# Substitutions in a minibinder against a Bacteriovoracales thioredoxin domain protein

How do you cover a greasy helix while also satisfying the polar groups beside it? That was the problem posed by this thioredoxin domain-containing protein from Bacteriovoracales. Its leucine-rich N-terminal helix offered plenty of nonpolar surface but few hydrogen-bonding side chains to hold a partner in register. The loop and strand that followed brought backbone groups that would be costly to bury unpaired.

Target sequence: MYKVLIVLLLSLLTFSKELNITPSNFYLKEYNKKDTEVTLDDFKGKKVLINFWASWCVSCVEEVPELNALMTSSKAKNYHFIGLNAGDTKRKIKKFIKRRKFKYRTLIDRDRSVSKQWGVDALPVTVILDEYGKVIFQGIRPPKDLL

Starting minibinder, 94 residues: NALDLAPGMRATLTPEQTAERRAKMALYLRMLDRILAELASNRARFRELRRDFFRTLRYIGRRLAPLGEAYRHFLRFRRRAEARFDRQDRRFAQ

This is the structural model for those sequences.
Amino acid sequence: MYKVLIVLLLSLLTFSKELNITPSNFYLKEYNKKDTEVTLDDFKGKKVLINFWASWCVSCVEEVPELNALMTSSKAKNYHFIGLNAGDTKRKIKKFIKRRKFKYRTLIDRDRSVSKQWGVDALPVTVILDEYGKVIFQGIRPPKDLL
Amino acid sequence: NALDLAPGMRATLTPEQTAERRAKMALYLRMLDRILAELASNRARFRELRRDFFRTLRYIGRRLAPLGEAYRHFLRFRRRAEARFDRQDRRFAQ
């Protein structure tokens, strides 16, 4: 009997009419880059993996090795890899990157406005956009392999 | 390039879509309650259900868009299901 429930859960993928939408654009400063603002348009032409994280997030710490490993995939050259920090000061970002050896370029969402606009209420979240800026993946954990 | 889309282009659910999703998730939680009651004395089947249920939710969650209401509804559903399984686990431990 519970197998019917498991099959019915898969119908939640039909919420999927949102899977092919373009997220809100943003303008964020890049960590450790003077006077540089990054927009979503800057990533067009390649897929982009965006990881939402914060220094206080234990699960974010735990997934750093997994996130770094994705950069070594044979498909990685077709990707931009971006960390989007939700609410930390530059000092906290620097400490996290150095201590945890996080290799991603990091954008600063100091007031969390971009996280809010994208509906990211809890951390971590991983999002993948295709070459046209359309969402093709999102989840609480990164994918095992690049798409 | 139309990245600055109108709010409706950001997968904002209509009131009708919201109601339909809430009703579907409520139905699935009621079905879960019935199945858990049937498994009240069968810990092995309960553990099997828990494993399959959350494996399926991980699969779904990796494929849902990160946009607003749809993903938030899914996370709320997951939390409510987790609470039900945790309560039954505590009952087996007593």

Every structure and binding effect described here was computed, and none was measured. Each mutant was built on the current lead, meaning the best design up to that point, and compared with it. All substitutions were in the binder.

## L3Q, L32K and A65E

This mutant ranked lower than the starting design. Binder Leu32 in helix 1 had packed against target Leu5, and binder Ala65 in helix 2 against target Leu19, while the binder's loop residue Leu3 had no stable contact. The mutant could not be placed reliably. Putting charges beside target leucines was a plausible cause, though no single substitution could be blamed.

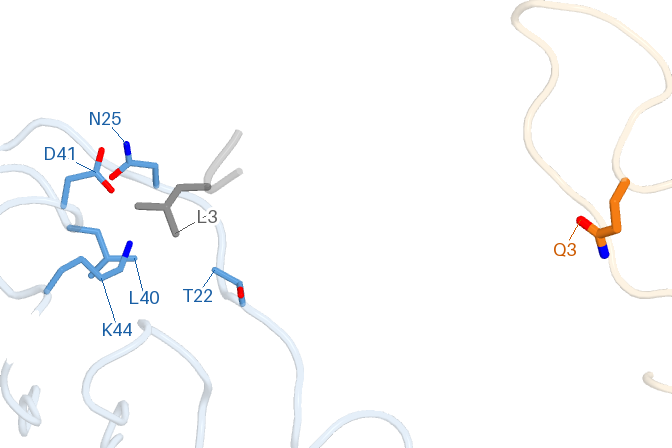
L3Q overlaid on the earlier pose near target Thr22, Asn25 and Asp41, with the old side chain gray, the new one orange and target residues blue. These views use one predicted model apiece and draw its polar contacts as dashes; the description keeps to bonds found in a majority of the models.

## M9F, Y28R and F77I

Predicted affinity fell with these substitutions. In helix 1, binder Tyr28 had covered target Leu5, Leu8, Leu9 and Leu12, and hydrogen-bonded to Ser11 and the Leu8 backbone. Binder Phe77 had rested on target Leu9, while the binder's strand residue Met9 only grazed target Ile21 and Thr22. No dependable pose emerged. Arginine may have been a poor match for the leucines, but its effect was not isolated.

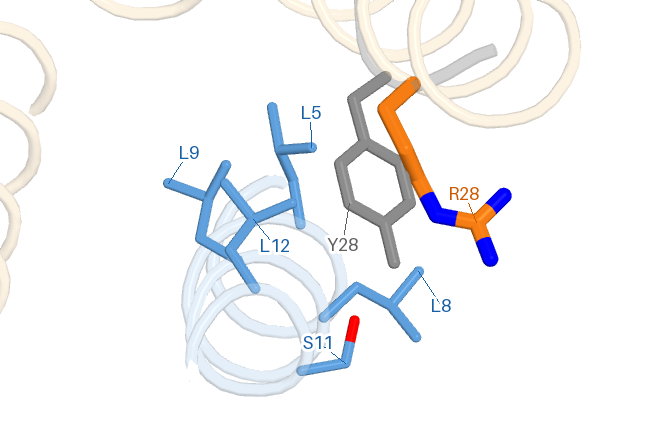
Y28R overlaid on the earlier pose, with target Leu5, Leu8, Leu9, Ser11 and Leu12.

## L57A

L57A was predicted to impair binding. Binder Leu57 in helix 2 had packed against target Leu9, and the alanine mutant's placement was uncertain. A methyl group probably could not fill the space leucine left.

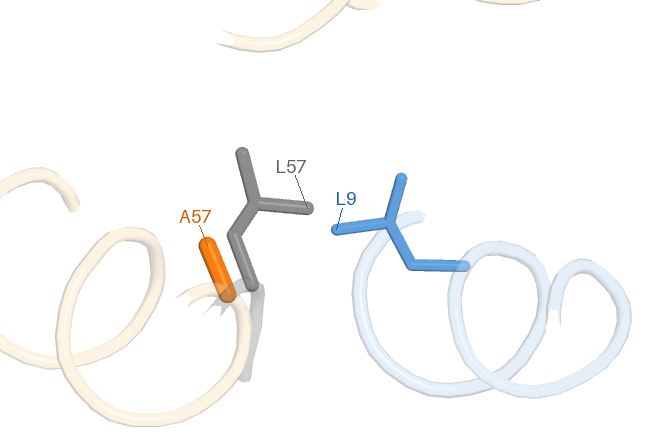
L57A overlaid on the earlier pose beside target Leu9.

## Y71L

The leucine mutant ranked lower. Binder Tyr71 in helix 3 had leaned on target Gln138, and without it the model found no convincing arrangement. The flat ring may have suited this polar neighbor better than a branched aliphatic group did.

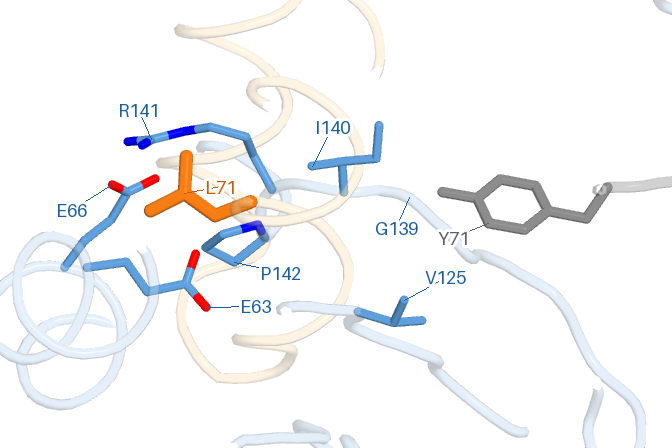
Y71L overlaid on the earlier pose near target Gly139, Ile140, Arg141 and Pro142.

## F77I

On its own, F77I lowered predicted affinity. The contact between binder Phe77 in helix 3 and target Leu9 gave way to an unresolved pose. Isoleucine was still hydrophobic, so reach or shape probably mattered. This substitution could also have contributed to the earlier M9F, Y28R and F77I result.

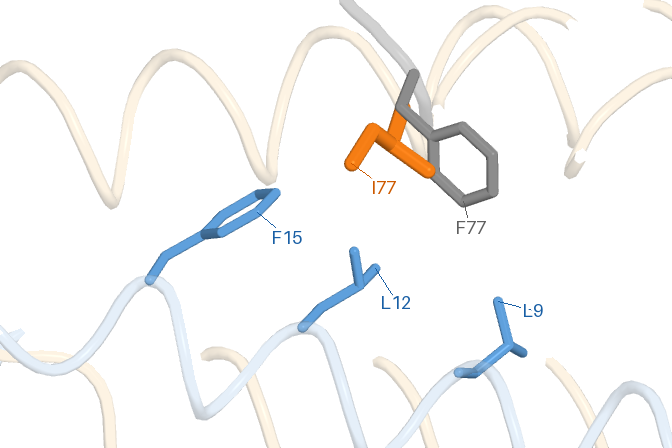
F77I overlaid on the earlier pose, with target Leu9, Leu12 and Phe15.

## L64K

This substitution was predicted to impair binding. Binder Leu64 in helix 2 had hydrogen-bonded to target Gln138 through its backbone, and the mutant yielded no trustworthy pose. Lysine has the same backbone, so that bond did not explain the result. A charge near target Leu12, Phe15 and Leu19 may have been unfavorable.

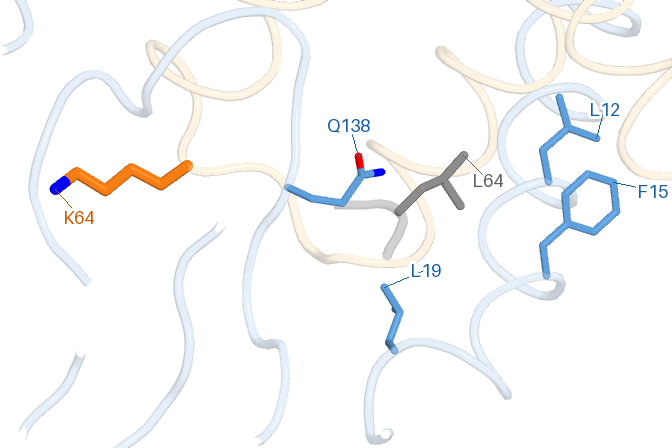
L64K overlaid on the earlier pose, with target Leu12, Phe15, Leu19 and Gln138.

## R21L

Predicted affinity rose sharply, and R21L became the current lead. In helix 1, binder Arg21 had lain against target Phe15, whereas leucine packed on target Leu12 in a shifted pose. Binder Leu13 now met Phe15, and binder Lys24 contacted target Leu12 and hydrogen-bonded to the Ser11 backbone. Binder Glu48 lost its packing and hydrogen bond with target Tyr2.

Removing a charge from this oily surface probably allowed better seating, although the gain may have owed much to the wider rearrangement.

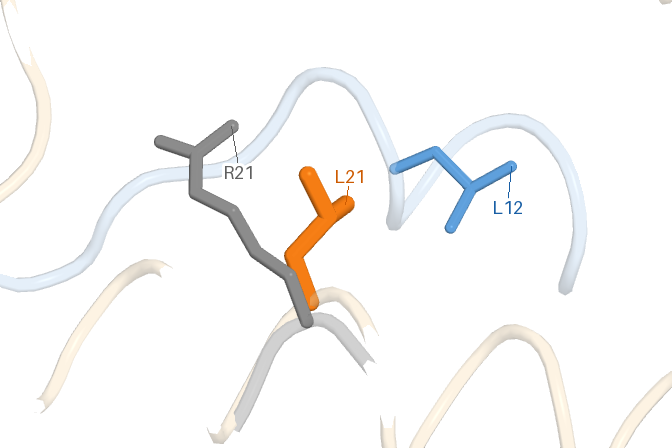
R21L beside target Leu12, with the old binder superimposed on the new pose.

## P7D

P7D ranked far lower than the current lead. Proline in the binder's N-terminal loop had packed on target Gln117, while aspartate held no lasting contact. The pose moved, separating binder Ala6 from target Trp118 and breaking the hydrogen bonds between binder Gly8 and target Ser24.

New contacts, including binder Met9 with target Arg141 and binder Thr12 with target Trp56, evidently did not compensate. Proline's ring may have both supplied packing and held the loop in shape.

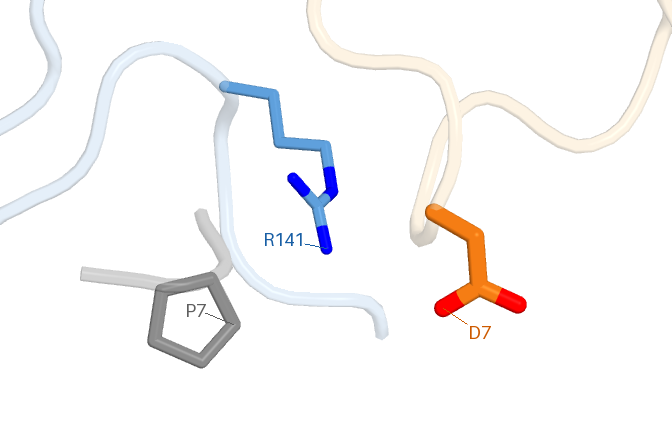
P7D near target Arg141, with the old binder superimposed on the new pose.

## L13Y

Tyrosine here was predicted to impair binding. The binder's loop residue Leu13 had packed on target Phe15. Tyrosine kept that contact, reached target Leu19 and hydrogen-bonded to the target's Leu12 backbone. These added contacts did not account for the lower ranking.

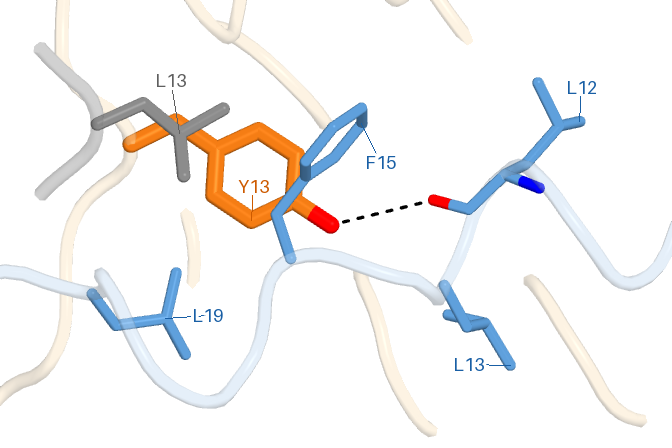
L13Y with target Leu12, Leu13, Phe15 and Leu19.

## M9I, E48D and R63W

Together, these caused a large fall in predicted affinity. In the current lead, binder Met9 nestled against target Ile21, Pro23 and Trp118. Isoleucine kept Trp118 but traded the others for target Val127 and Gln138. In helix 2, binder position 48 still only brushed target Tyr2, and position 63 still packed on target Leu13.

The pose shifted, and the binder's Ala6 and Gly8 lost their hold on target Trp118 and Ser24. Branched isoleucine may have fitted worse than flexible methionine, but the other substitutions could have contributed.

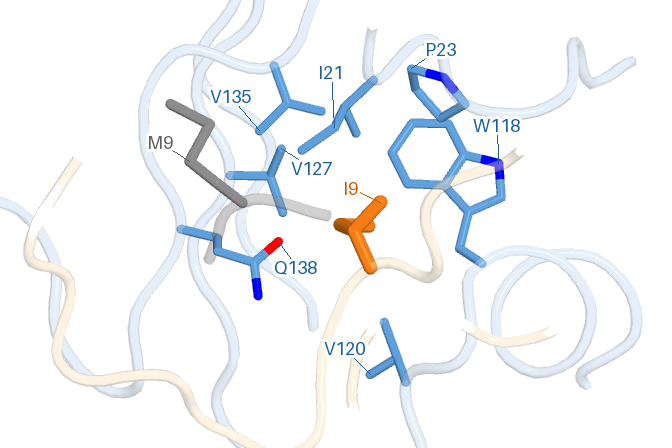
M9I with target Ile21, Pro23, Trp118, Val127 and Gln138, the old binder superimposed on the new pose.

## A6F, L13E and F53M

This combination ranked much lower. The binder's loop residues Ala6 and Leu13 had contacted target Trp118 and Phe15 respectively, and binder Phe53 in helix 2 had covered target Leu5, Ile6 and Leu9. The mutant had no well-defined position on the target. Crowding at position 6, charge at 13 and the loss of a ring at 53 were all possible causes.

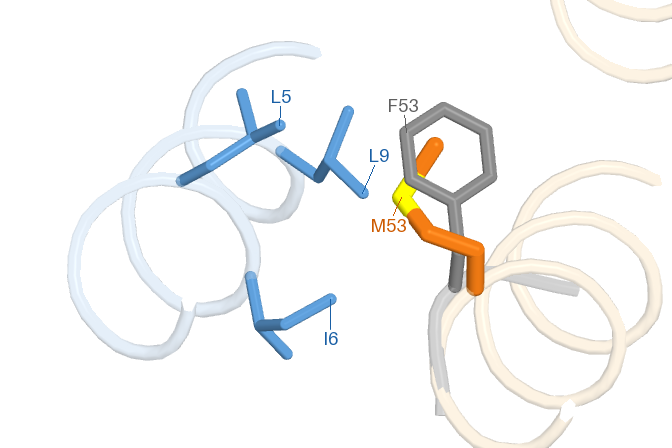
F53M overlaid on the earlier pose, with target Leu5, Ile6 and Leu9.

## M9N

M9N was predicted to impair binding severely. Where the binder's methionine had packed on target Ile21, Pro23 and Trp118, asparagine only skimmed the stretch from Ile21 to Ser24. The pose changed, binder Gly8 lost backbone hydrogen bonds to target Ser24 and Gln117, and binder Ala6 left Trp118.

This single substitution suggested that a long nonpolar side chain here anchored the neighboring loop, a job for which a short amide was poorly suited.

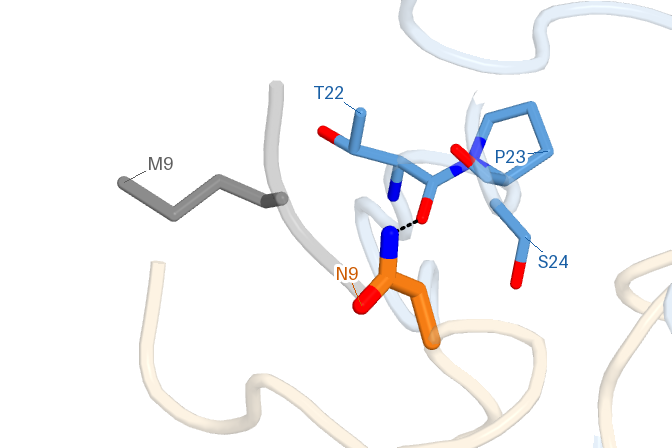
M9N with target Thr22, Pro23 and Ser24, the old binder superimposed on the new pose.

## Y28T

The threonine mutant ranked higher and became the current lead, retaining R21L. Binder Thr28 still packed on target Leu8 and Leu9, but gave up tyrosine's contacts with Leu5 and Leu12 and its hydrogen bonds to Ser11 and the Leu8 backbone. Binder Leu27 gained contact with target Leu8, while binder Asp52 and Phe53 lost target Ile6.

The lost contacts could not explain a gain. Perhaps a compact side chain let the helices settle together more comfortably, which would also be consistent with the result for the mutant carrying bulky Arg28.

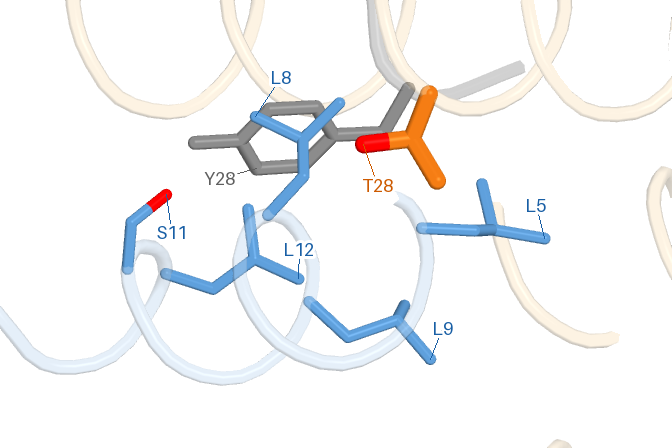
Y28T with target Leu5, Leu8, Leu9, Ser11 and Leu12.

## M9Q, L32Y and L67V

Predicted affinity dropped steeply. Binder Met9 had occupied its site at target Ile21, Pro23 and Trp118, the binder's loop residue Leu67 had covered target Phe15 and Leu19, and binder Leu32 had only marginal contact with target Leu5. No credible pose was obtained. A polar residue at position 9 echoed M9N, but shortening Leu67 or enlarging Leu32 could also have mattered.

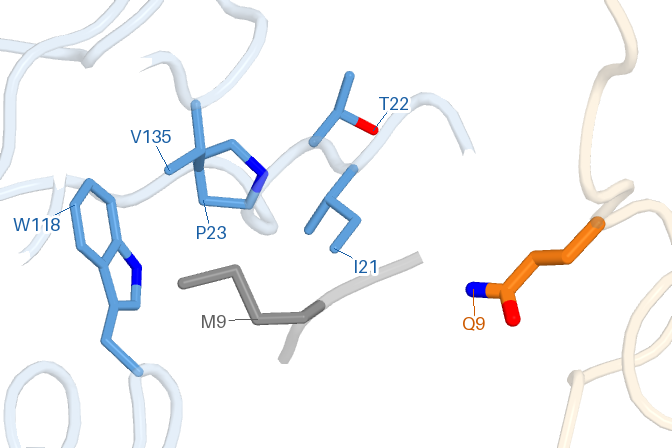
M9Q overlaid on the earlier pose, with target Ile21, Pro23, Trp118 and Val135.

## T12D, L13F and K24R

The current lead ranked higher than this mutant. Binder Asp12 preserved threonine's backbone pairing with target Asn20, and binder Phe13 added target Leu19 to the existing Phe15 contact. Binder Arg24 kept hydrogen bonds to target Ser11 and Thr14 and added packing on Ser11, Leu12 and Phe15, but lost lysine's bond to the Thr14 backbone.

Elsewhere, binder Ile60 lost target Leu12 and binder Leu67 lost Phe15. As with L13Y, a ring at position 13 accompanied a lower ranking, though the cause here remained unclear.

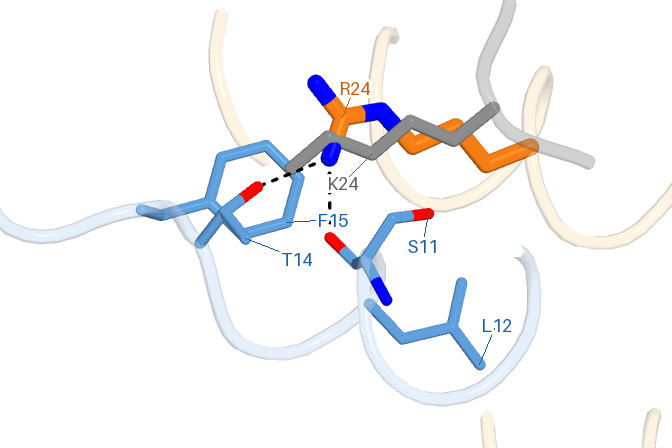
K24R with target Ser11, Leu12, Thr14 and Phe15.

## A6P, T14R and E48K

These substitutions were predicted to improve binding, and all were carried forward. Binder Pro6 kept alanine's contact with target Trp118 and added Gly119. Where binder Thr14 had scarcely reached target Asn20, arginine hydrogen-bonded to it, despite lying near the like charge of target Lys134. Binder Lys48 largely gave up glutamate's packing on target Tyr2.

Binder Leu5 also gained target Ile21, while binder Ile35 lost Tyr2. A stiffer loop and the new hydrogen bond were both plausible benefits, but neither was tested alone.

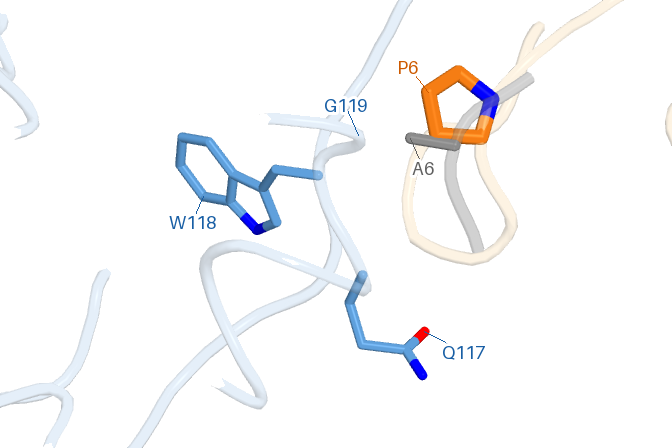
A6P with target Gln117, Trp118 and Gly119.

## The resulting design

The best design overall carried A6P, T14R, R21L, Y28T and E48K. It ranked far higher than the start, and its interface was predicted with confidence.

Final sequence: NALDLPPGMRATLRPEQTAELRAKMALTLRMLDRILAELASNRARFRKLRRDFFRTLRYIGRRLAPLGEAYRHFLRFRRRAEARFDRQDRRFAQ

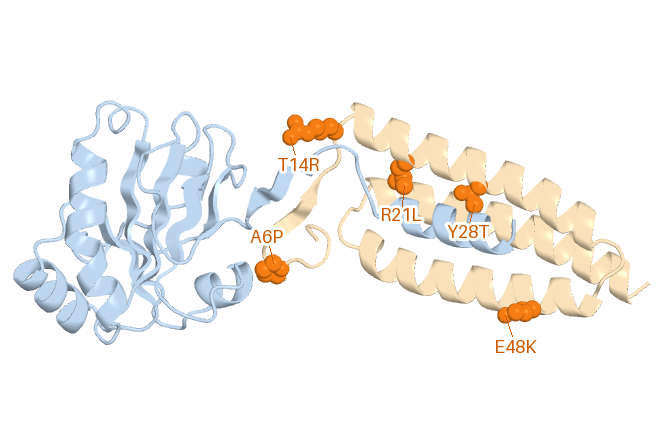
The whole final complex, with the target pale blue, the binder pale orange and side chains that differ from the start as orange spheres.

## What the predictions favored

Along the target's N-terminal helix, the predictions favored nonpolar packing. Binder Leu21 met target Leu12, compact Thr28 met Leu8 and Leu9, and binder Phe53, Leu57, Ile60 and Phe77 gathered around target Leu9. Binder Leu13 and Leu67 covered target Phe15, with binder Lys24 supplying hydrogen bonds to target Ser11 and Thr14.

Beside the target's strand, they favored methionine at binder position 9, packed against target Ile21, Pro23, Trp118 and Val135. Binder Gly8, Arg10 and Thr12 paired through their backbones with target Ser24, Thr22 and Asn20. Binder Pro7 rested on target Gln117, and Pro6 and Arg14 were favored as part of a combination.

The changes to avoid in the binder, on these predictions, were a short polar residue at 9, aspartate at 7, an aromatic ring at 13 and a return to arginine at 21. In the starting pose, lysine at 64 and smaller side chains at 57, 71 or 77 were also disfavored. Extra contacts alone did not reliably raise predicted affinity, and side chains that left the neighboring packing and backbone pairing intact appeared the safer choice.